# Substitutions in a minibinder against a LytTR family DNA-binding domain

The binder covers a surface of strands, loops and a helix edge, with exposed hydrophobic side chains and a lysine-bearing loop. The target is a LytTR family transcriptional regulator DNA-binding domain-containing protein from Paenibacillus polymyxa. Structures and effects on binding are presumably reasonable guesses by a structure prediction model, and none has been measured.

Target sequence: MIEDDHEIFGTEVVEIGELARVGFFKVSDIFFVDIFKPKKNYEVPRFHTKQGIFTVTLTLSDVKEGLPSLTALDGGRLINLKNVDFIEETPYGPIVHFLDTDYTTQMAQRKLKYFRHLVKKEPKIRRNFKEI

Starting binder, 94 residues: MSKKEKLKELFEELIDIFKNDPSEKKLIKQLKKILKAGGRSGYFSEKKYAKLSPDEIVESTYSDIVKIAPDDDGELSEKDLLNLLLLKFTAIVN

Modelled complex:
């Protein structure tokens, strides 16, 4: 079992035409994990973190077993509930929003019942005060 | 220098070798340095690597990478090779 302050060594996802870089990220800094398919027959978990987006050559099963603090949303997504801000309902399905980032991920409608306390009821119209 | 900082430096040297003078011998030598510094029984490392020598790990990894089908044209680019090596070896030393 890996603790929240444990650092994972990964390969940073970079733009096309650039060479990958390496770096560390903490388990506690993970927002969500999805599946990245850099090649047609090759899938790797992709970790969206405060330090950036990393890939690590693991199976999703290894991630679930090794990082029990992550919660499965479906067969291809894990979230860190500690970093969830709220869930937004949209006509295209629920969207998970995270604290202190613009990152989001989708979740299956059928899973929403387990996270009702995180769902933002009708979003308030935010008043944009004129910036002087 | 911490073990983590040393590992990162060794991987950055691997990237530099690939950029400047990518000989197979140099790459293999650097990969073995990474294994010695990082080990191969990390929490995410596949259990099979614990029984293998550094030479066997490098050979197994190259064999696995070659089996990853390139795009539909069947060719693996040099950048894809480096990125797959980084992916595999970062996982082994984790």
């Amino acid at each position: 079992m890996i603790e929240d302050d444990h650092e994972i060594f990964g390969t940073e996802v970079v733009e096309i035409g650039e060479l990958a870089r390496v770096g560390f990220f903490k388990v506690s800094d993970i927002f969500f994990v999805d599946i990245f398919k850099p090649k047609k027959n090759y899938e790797v978990p992709r970790f969206h973190t405060k330090q950036g987006i990393f890939t690590v050559t693991l199976t999703l099963s290894d991630v679930k077993e090794g990082l029990p603090s992550l919660t499965a949303l479906d067969g291809g997504r894990l979230i860190n509930l500690k970093n969830v801000d709220f869930i937004e309902e949209t006509p295209y399905g629920p969207i998970v929003h995270f604290l202190d980032t613009d990152y989001t991920t989708q979740m299956a409608q059928r899973k929403l019942k387990y996270f009702r306390h995180l769902v933002k009821k009708e979003p308030k119209i935010r008043r944009n005060f004129k910036e002087i | 220098m911490s073990k983590k900082e040393k590992l990162k430096e060794l991987f950055e040297e691997l990237i530099d070798i690939f950029k400047n003078d990518p000989s197979e011998k140099k790459l293999i030598k650097q990969l073995k340095k990474i294994l010695k510094a990082g080990g191969r029984s990390g929490y995410f490392s596949e259990k099979k690597y614990a029984k293998l020598s550094p030479d066997e790990i490098v050979e197994s990894t190259y064999s696995d990478i070659v089996k990853i089908a390139p795009d539909d044209d069947g060719e693996l680019s040099e950048k894809d090779l480096l990125n797959l090596l980084l992916l595999k070896f970062t996982a082994i030393v984790n």

Each design is compared with the parent sequence, the best one up to that point. Target residues are identified as such; all others belong to the binder.

## Helix 4 and the target's strands

Design 1 combines p.Lys4Phe, p.Leu84Ile and p.Leu87Met. Lys4 forms a salt bridge with target Glu7, Leu84 contacts target Tyr42, and Leu87 lies against target Thr11, Thr55 and Val56. Predicted affinity comes out far behind the parent's. No reliable pose emerges, so the individual effects are unknown.

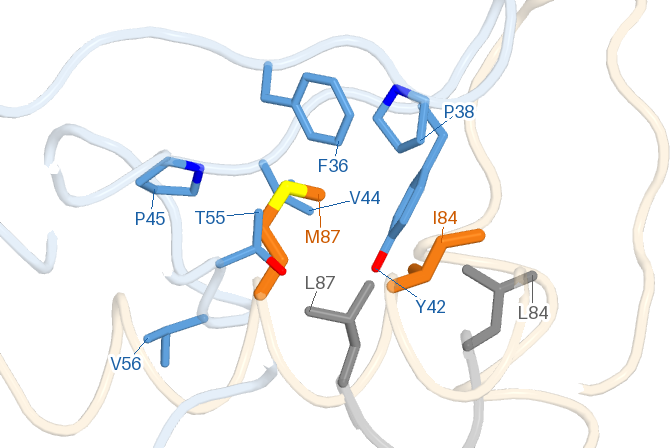
p.Leu87Met and p.Leu84Ile are overlaid on the parent pose near target Tyr42, Thr55 and Val56, with old side chains gray, new ones orange and target residues blue. Each close-up shows one of several predicted models, with close polar atoms joined by dashes; the text counts only contacts that most of the models share.

Design 2 pairs p.Leu87Ile with p.Ala91Gly, where alanine rests on target Thr57. Predicted binding is greatly enhanced, and this becomes the parent sequence. Ile87 keeps target Thr11 and the backbone hydrogen bond to target Thr57, but trades target Thr55 and Val56 for Tyr42. Gly91 only grazes target Thr57. Together, the changes may let helix 4 sit more snugly.

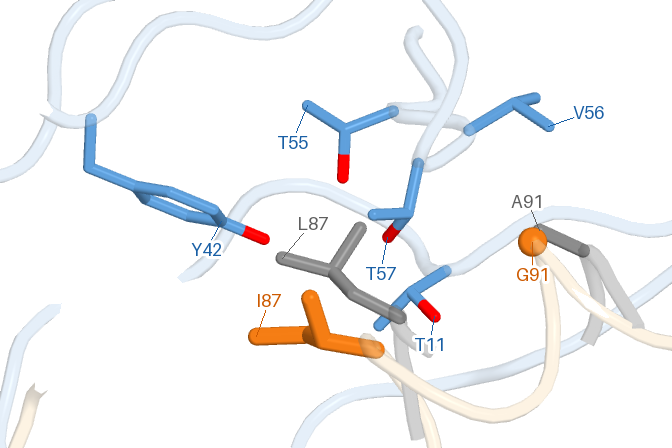
p.Leu87Ile and p.Ala91Gly are shown with target Thr11, Tyr42 and Thr57.

## Helix 1 and the binder's loops

Design 3 carries p.Phe11Leu and p.Tyr43Phe. Phe11 contacts target Phe9, while Tyr43 touches target Met1, Ile2 and Gly66 and hydrogen-bonds to the target Met1 backbone. By the model's reckoning, this is a much weaker binder, and its placement is uncertain. Losing either the ring at 11 or the hydroxyl at 43 could matter.

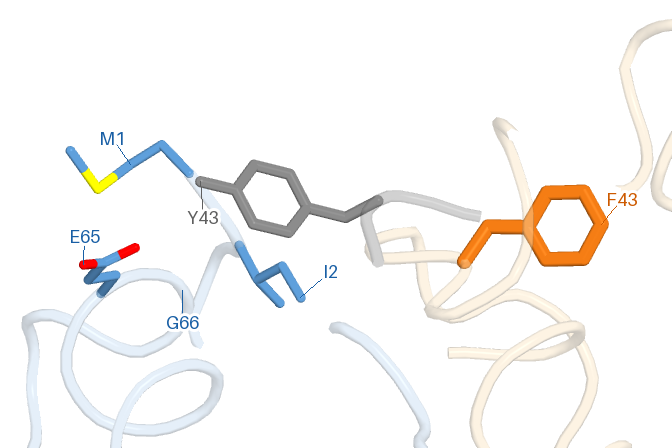
p.Tyr43Phe is overlaid on the parent pose beside target Met1, Ile2 and Gly66.

Design 4 introduces p.Ile15Leu, p.Ala69Asp and p.Lys88Ile. The original residues only brush the target: Ile15 at Val22, Ala69 at Lys39, and Lys88 at Tyr42 and Thr57. The substitutions shift predicted binding very unfavorably. No dependable pose results, and such faint contacts do not explain the loss.

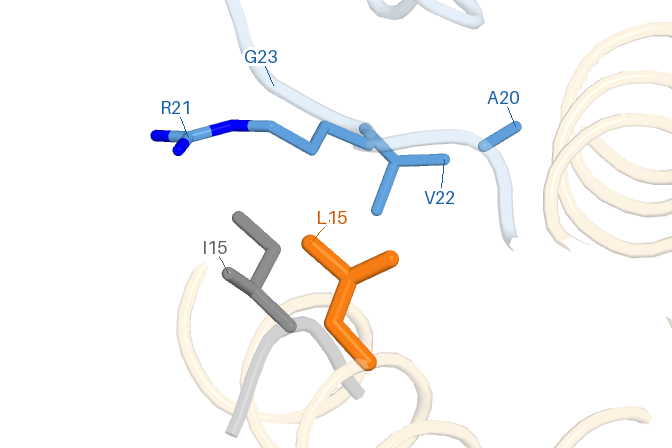
p.Ile15Leu is overlaid on the parent pose near target Ala20, Arg21 and Val22.

Design 5 comprises p.Phe11Met, p.Phe18Glu and p.Ala69Trp, replacing residues that meet target Phe9, Leu19 and, faintly, Lys39, respectively. The set is predicted to be strongly detrimental. Met11 reaches target Phe9 and Phe24, Glu18 contacts target Arg21, and Trp69 adds little. Removing two aromatic rings may weaken the hydrophobic face of helix 1.

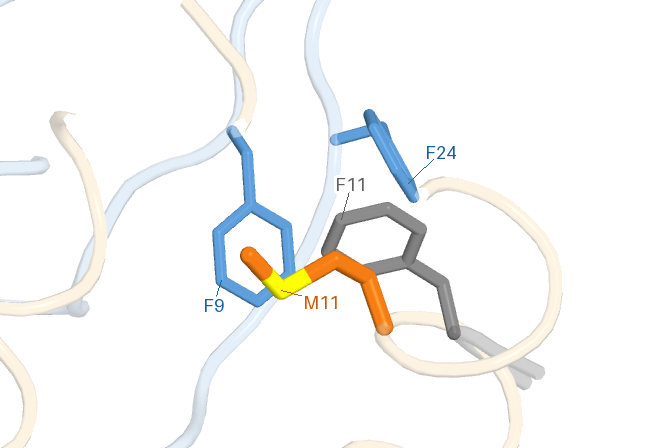
p.Phe11Met is shown with target Phe9 and Phe24.

Design 6 makes p.Lys8Leu, p.Arg40Lys and p.Pro70Glu, all at positions without persistent target contact. Its computed affinity comes out ahead, making it the parent sequence. Leu8 nestles against target Phe9, Val22 and Phe24, while Lys40 and Glu70 remain unengaged. Covering this hydrophobic patch is the likeliest explanation, although p.Lys8Leu is not tested alone.

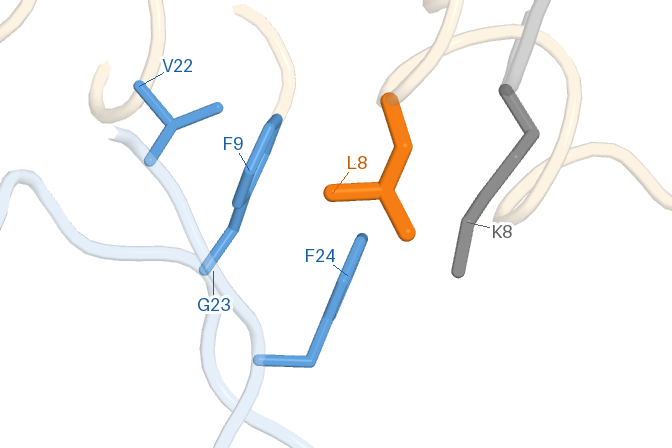
p.Lys8Leu is shown by target Phe9, Val22 and Phe24, with the old binder overlaid on the new pose.

Design 7 examines p.Phe11Ile, p.Glu75Trp and p.Asp80Gln. Phe11 lies on target Phe9 and Val22; Glu75 skims target Lys39, with which Asp80 forms a salt bridge. Predicted binding is sharply diminished, with no trustworthy pose. Removing acids near that lysine may compound the loss of the ring.

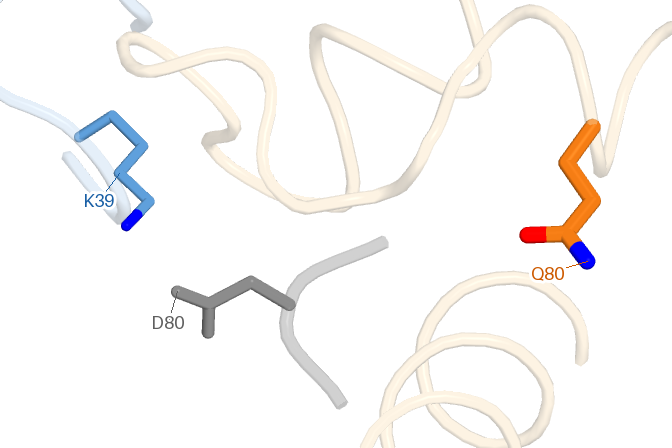
p.Asp80Gln is overlaid on the parent pose beside target Lys39.

## The periphery and the target's Gly17–Leu19 loop

Design 8 contains p.Leu52Met in a loop and p.Ser60Glu in helix 3, where neither original residue regularly meets the target. The model rates it about as good a binder as the parent, which is retained. Both new side chains also stay clear of the interface.

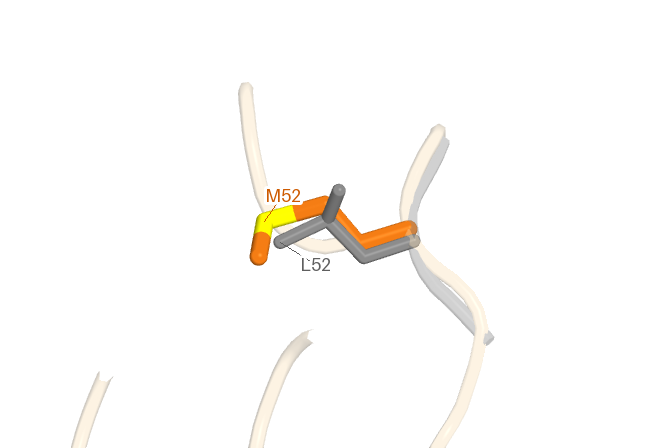
p.Leu52Met is shown with no target residue close enough to draw.

Design 9 joins p.Phe11His, p.Ile28Lys and p.Lys79Leu. Phe11 contacts target Phe9 and Val22, and Ile28 has no lasting target contact. Lys79 lies along target Gly17 and Leu19, hydrogen-bonding to the former's backbone. Predicted binding stays about where it was, and the parent stands. His11 preserves the ring's contacts, while Leu79 loses the hydrogen bond but adds target Glu18. Opposing effects could be cancelling.

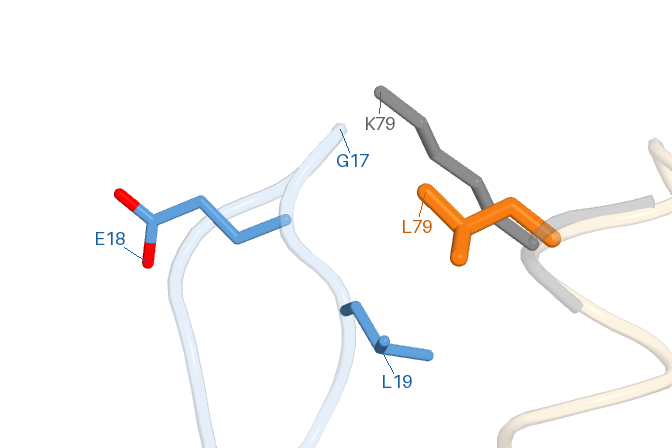
p.Lys79Leu is shown against target Gly17, Glu18 and Leu19.

Design 10 applies p.Phe44Leu, p.Lys79Gln and p.Leu86Ile. Phe44 sits among target Ile2, Ile8, Leu58 and Leu67, Lys79 holds the target's Gly17 loop, and Leu86 covers target Thr11, Ala20 and Val22. In the model, the combination is highly detrimental. Leu44 exchanges target Ile2 for Gly66, Gln79 keeps only target Leu19, and Ile86 scarcely reaches its partners. Branching close to the backbone may suit position 86 poorly.

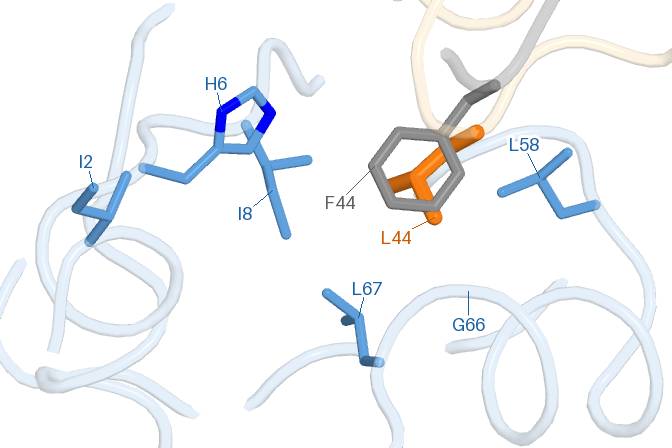
p.Phe44Leu is shown among target Ile2, Ile8, Leu58, Gly66 and Leu67.

## The aromatic positions

Design 11 couples p.Phe11His, over target Phe9 and Val22, with p.Phe18Tyr, at a position with no consistent target contact in this parent. Predicted affinity comes out behind. His11 keeps both partners and Tyr18 gains none, but Asp72 loses its salt bridge to target Lys39. Histidine may be a poorer hydrophobic partner, with that cost offset in design 9.

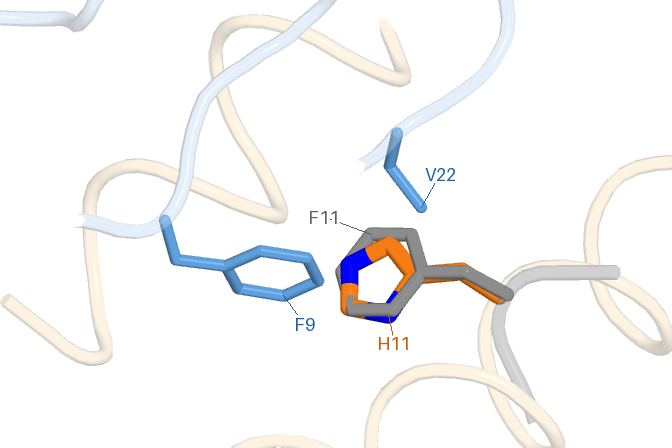
p.Phe11His is shown with target Phe9 and Val22.

Design 12 tests p.Leu7Tyr, p.Phe44Tyr and p.Ile87Lys. Leu7 touches target Phe9, Phe44 occupies the hydrophobic site around target Leu58, and Ile87 rests on target Thr11. Modelled binding is greatly diminished. Tyr7 and Lys87 keep those neighbors, but Tyr44 retains only target Leu58, and Ile68 loses target Lys39 and Tyr42. A hydroxyl at 44 and a charge at 87 may be costly to bury.

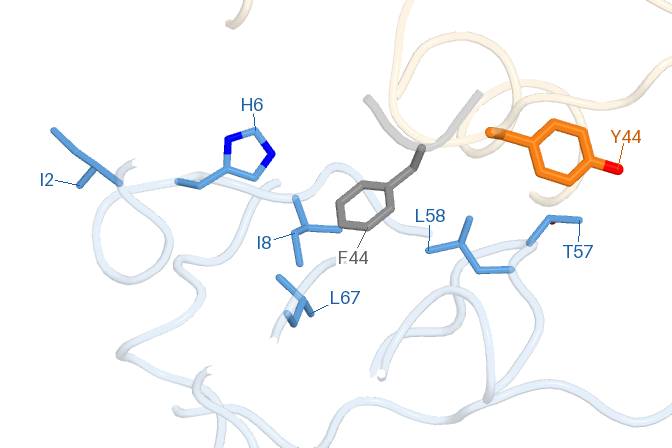
p.Phe44Tyr is shown near target Ile2, Ile8, Leu58 and Leu67.

## Around target Leu19 and Lys39

Design 13 brings together p.Asp72Tyr, p.Glu75Asp and p.Lys79Trp. Asp72 pairs with target Lys39 and hydrogen-bonds to the target Lys40 backbone, Glu75 grazes target Lys39, and Lys79 meets target Gly17 and Leu19. The model predicts a far weaker binder and cannot place it reliably. Lost charge pairing and added bulk are both plausible causes.

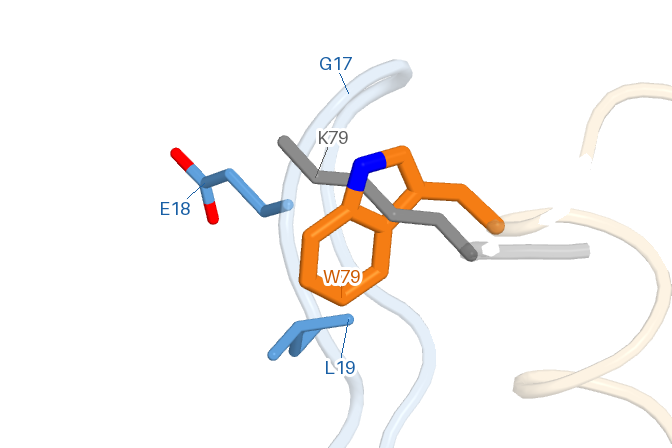
p.Lys79Trp is overlaid on the parent pose at target Gly17, Glu18 and Leu19.

Design 14 alters helix 4 through p.Lys79Arg, p.Leu84Gly and p.Leu86Val. The parent residues contact the target at the Gly17 loop, at Tyr42, and at Thr11, Ala20 and Val22, respectively. Predicted binding shifts very unfavorably, leaving no credible pose. Shortening both leucines probably removes packing, and glycine may also destabilize the helix.

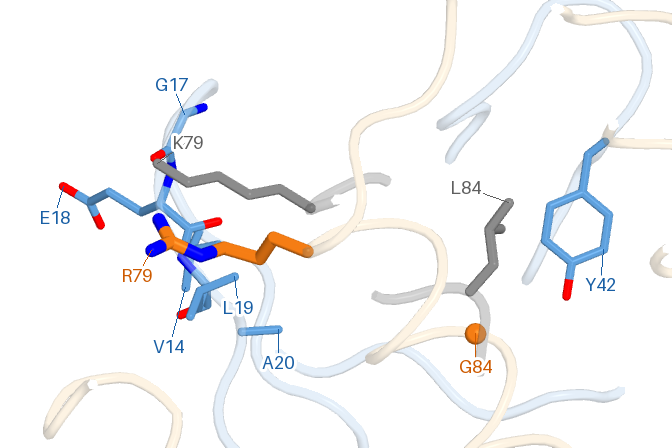
p.Lys79Arg and p.Leu84Gly are overlaid on the parent pose near target Gly17, Leu19 and Tyr42.

Design 15 consists of p.Ile15Lys, p.Tyr43Ile and p.Lys79Leu. Ile15 lightly touches target Leu19, Ala20 and Arg21, Tyr43 contacts target Ile2 and Gly66, and Lys79 again meets target Gly17 and Leu19. The set is predicted to be beneficial and is carried forward. Lys15 lies along target Leu19 and hydrogen-bonds to the target Ala20 backbone, Ile43 meets target Ile2 and His6, and Leu79 spans target Gly17 to Leu19. Fuller coverage of this loop may explain the gain, although the contributions cannot be separated.

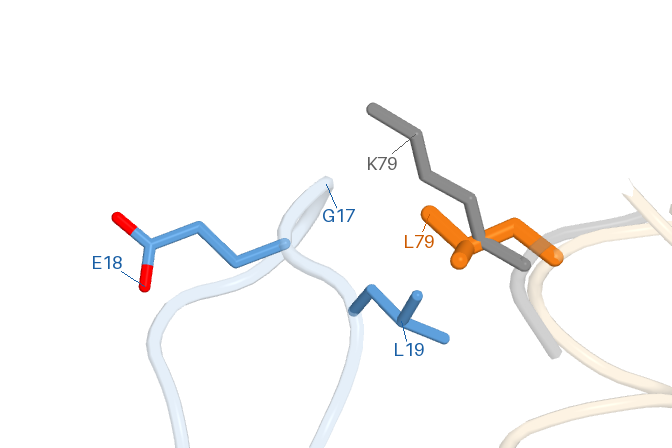
p.Lys79Leu is shown alongside target Gly17, Glu18 and Leu19.

Design 16 changes helix 3 with p.Ile68Val and p.Ala69Arg. Ile68 contacts target Lys39 and Tyr42, and the Ala69 backbone hydrogen-bonds to target Lys39. Computed affinity falls far behind. Neither replacement maintains target contact, and Asp80 loses its salt bridge to target Lys39. Valine may be too short, and arginine may repel the lysine.

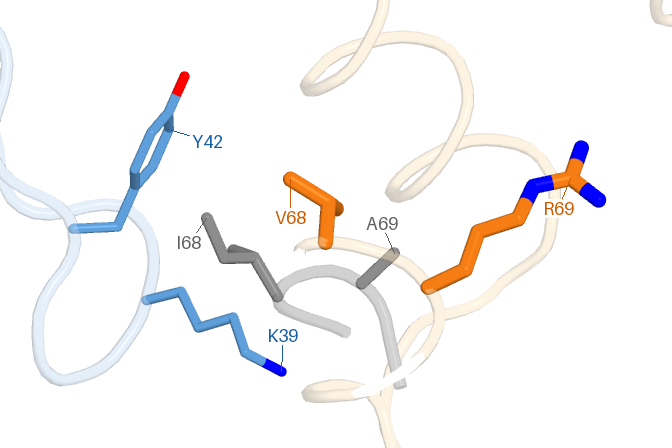
p.Ile68Val and p.Ala69Arg are shown with target Lys39 and Tyr42.

Design 17 examines p.Lys51Asn, at a loop position without regular target contact, and p.Leu82Ile, where leucine touches target Leu19. Predicted binding is enhanced, and both substitutions are kept. Ile82 still meets target Leu19 and Asn51 stays unengaged, so the contacts do not account for the gain.

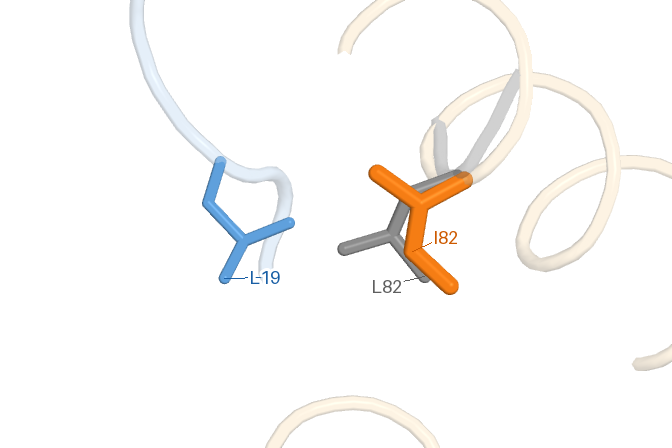
p.Leu82Ile is shown against target Leu19.

## The resulting interface

Design 17 is the best overall, with a confidently modelled interface and predicted binding far better than the starting binder's. It accumulates the substitutions of designs 2, 6, 15 and 17.

Final binder: MSKKEKLLELFEELKDIFKNDPSEKKLIKQLKKILKAGGKSGIFSEKKYANLSPDEIVESTYSDIVKIAEDDDGELSELDLINLLLIKFTGIVN

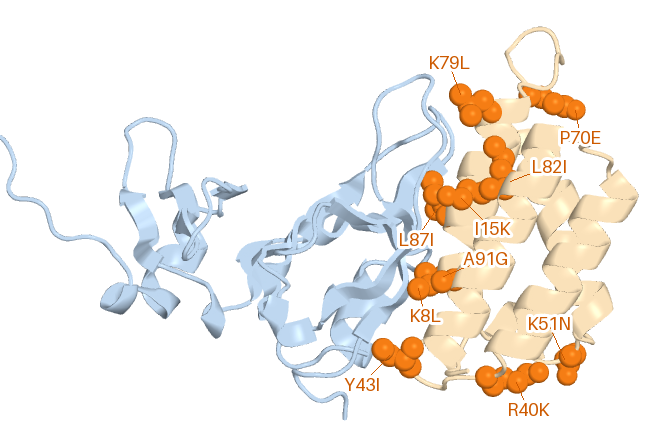
The final complex shows the target in pale blue, the binder in pale orange and side chains that differ from the start as orange spheres.

The predictions favor hydrophobic cover for target Phe9, Val22 and Phe24, supplied by Leu8, an aromatic ring at 11 (preferably phenylalanine) and Leu86. They also favor Phe44 against target Leu58 and Leu67, and Ile87 on target Thr11, accompanied by Gly91. Around target Leu19, the preferred arrangement is aliphatic Leu79 and Ile82, with Lys15 reaching the target's backbone. The target's Lys39, Lys40 and Tyr42 are best matched by acidic Asp72 and Asp80 beside hydrophobic Ile68 and Leu84.

Because substitutions are always tested in groups, the cautions are inferences. The predictions discourage non-aromatic residues at 11, leucine or tyrosine at 44, isoleucine or valine at 86, methionine or lysine at 87, large or charged residues at 69, and removing the acids that face the target's lysines.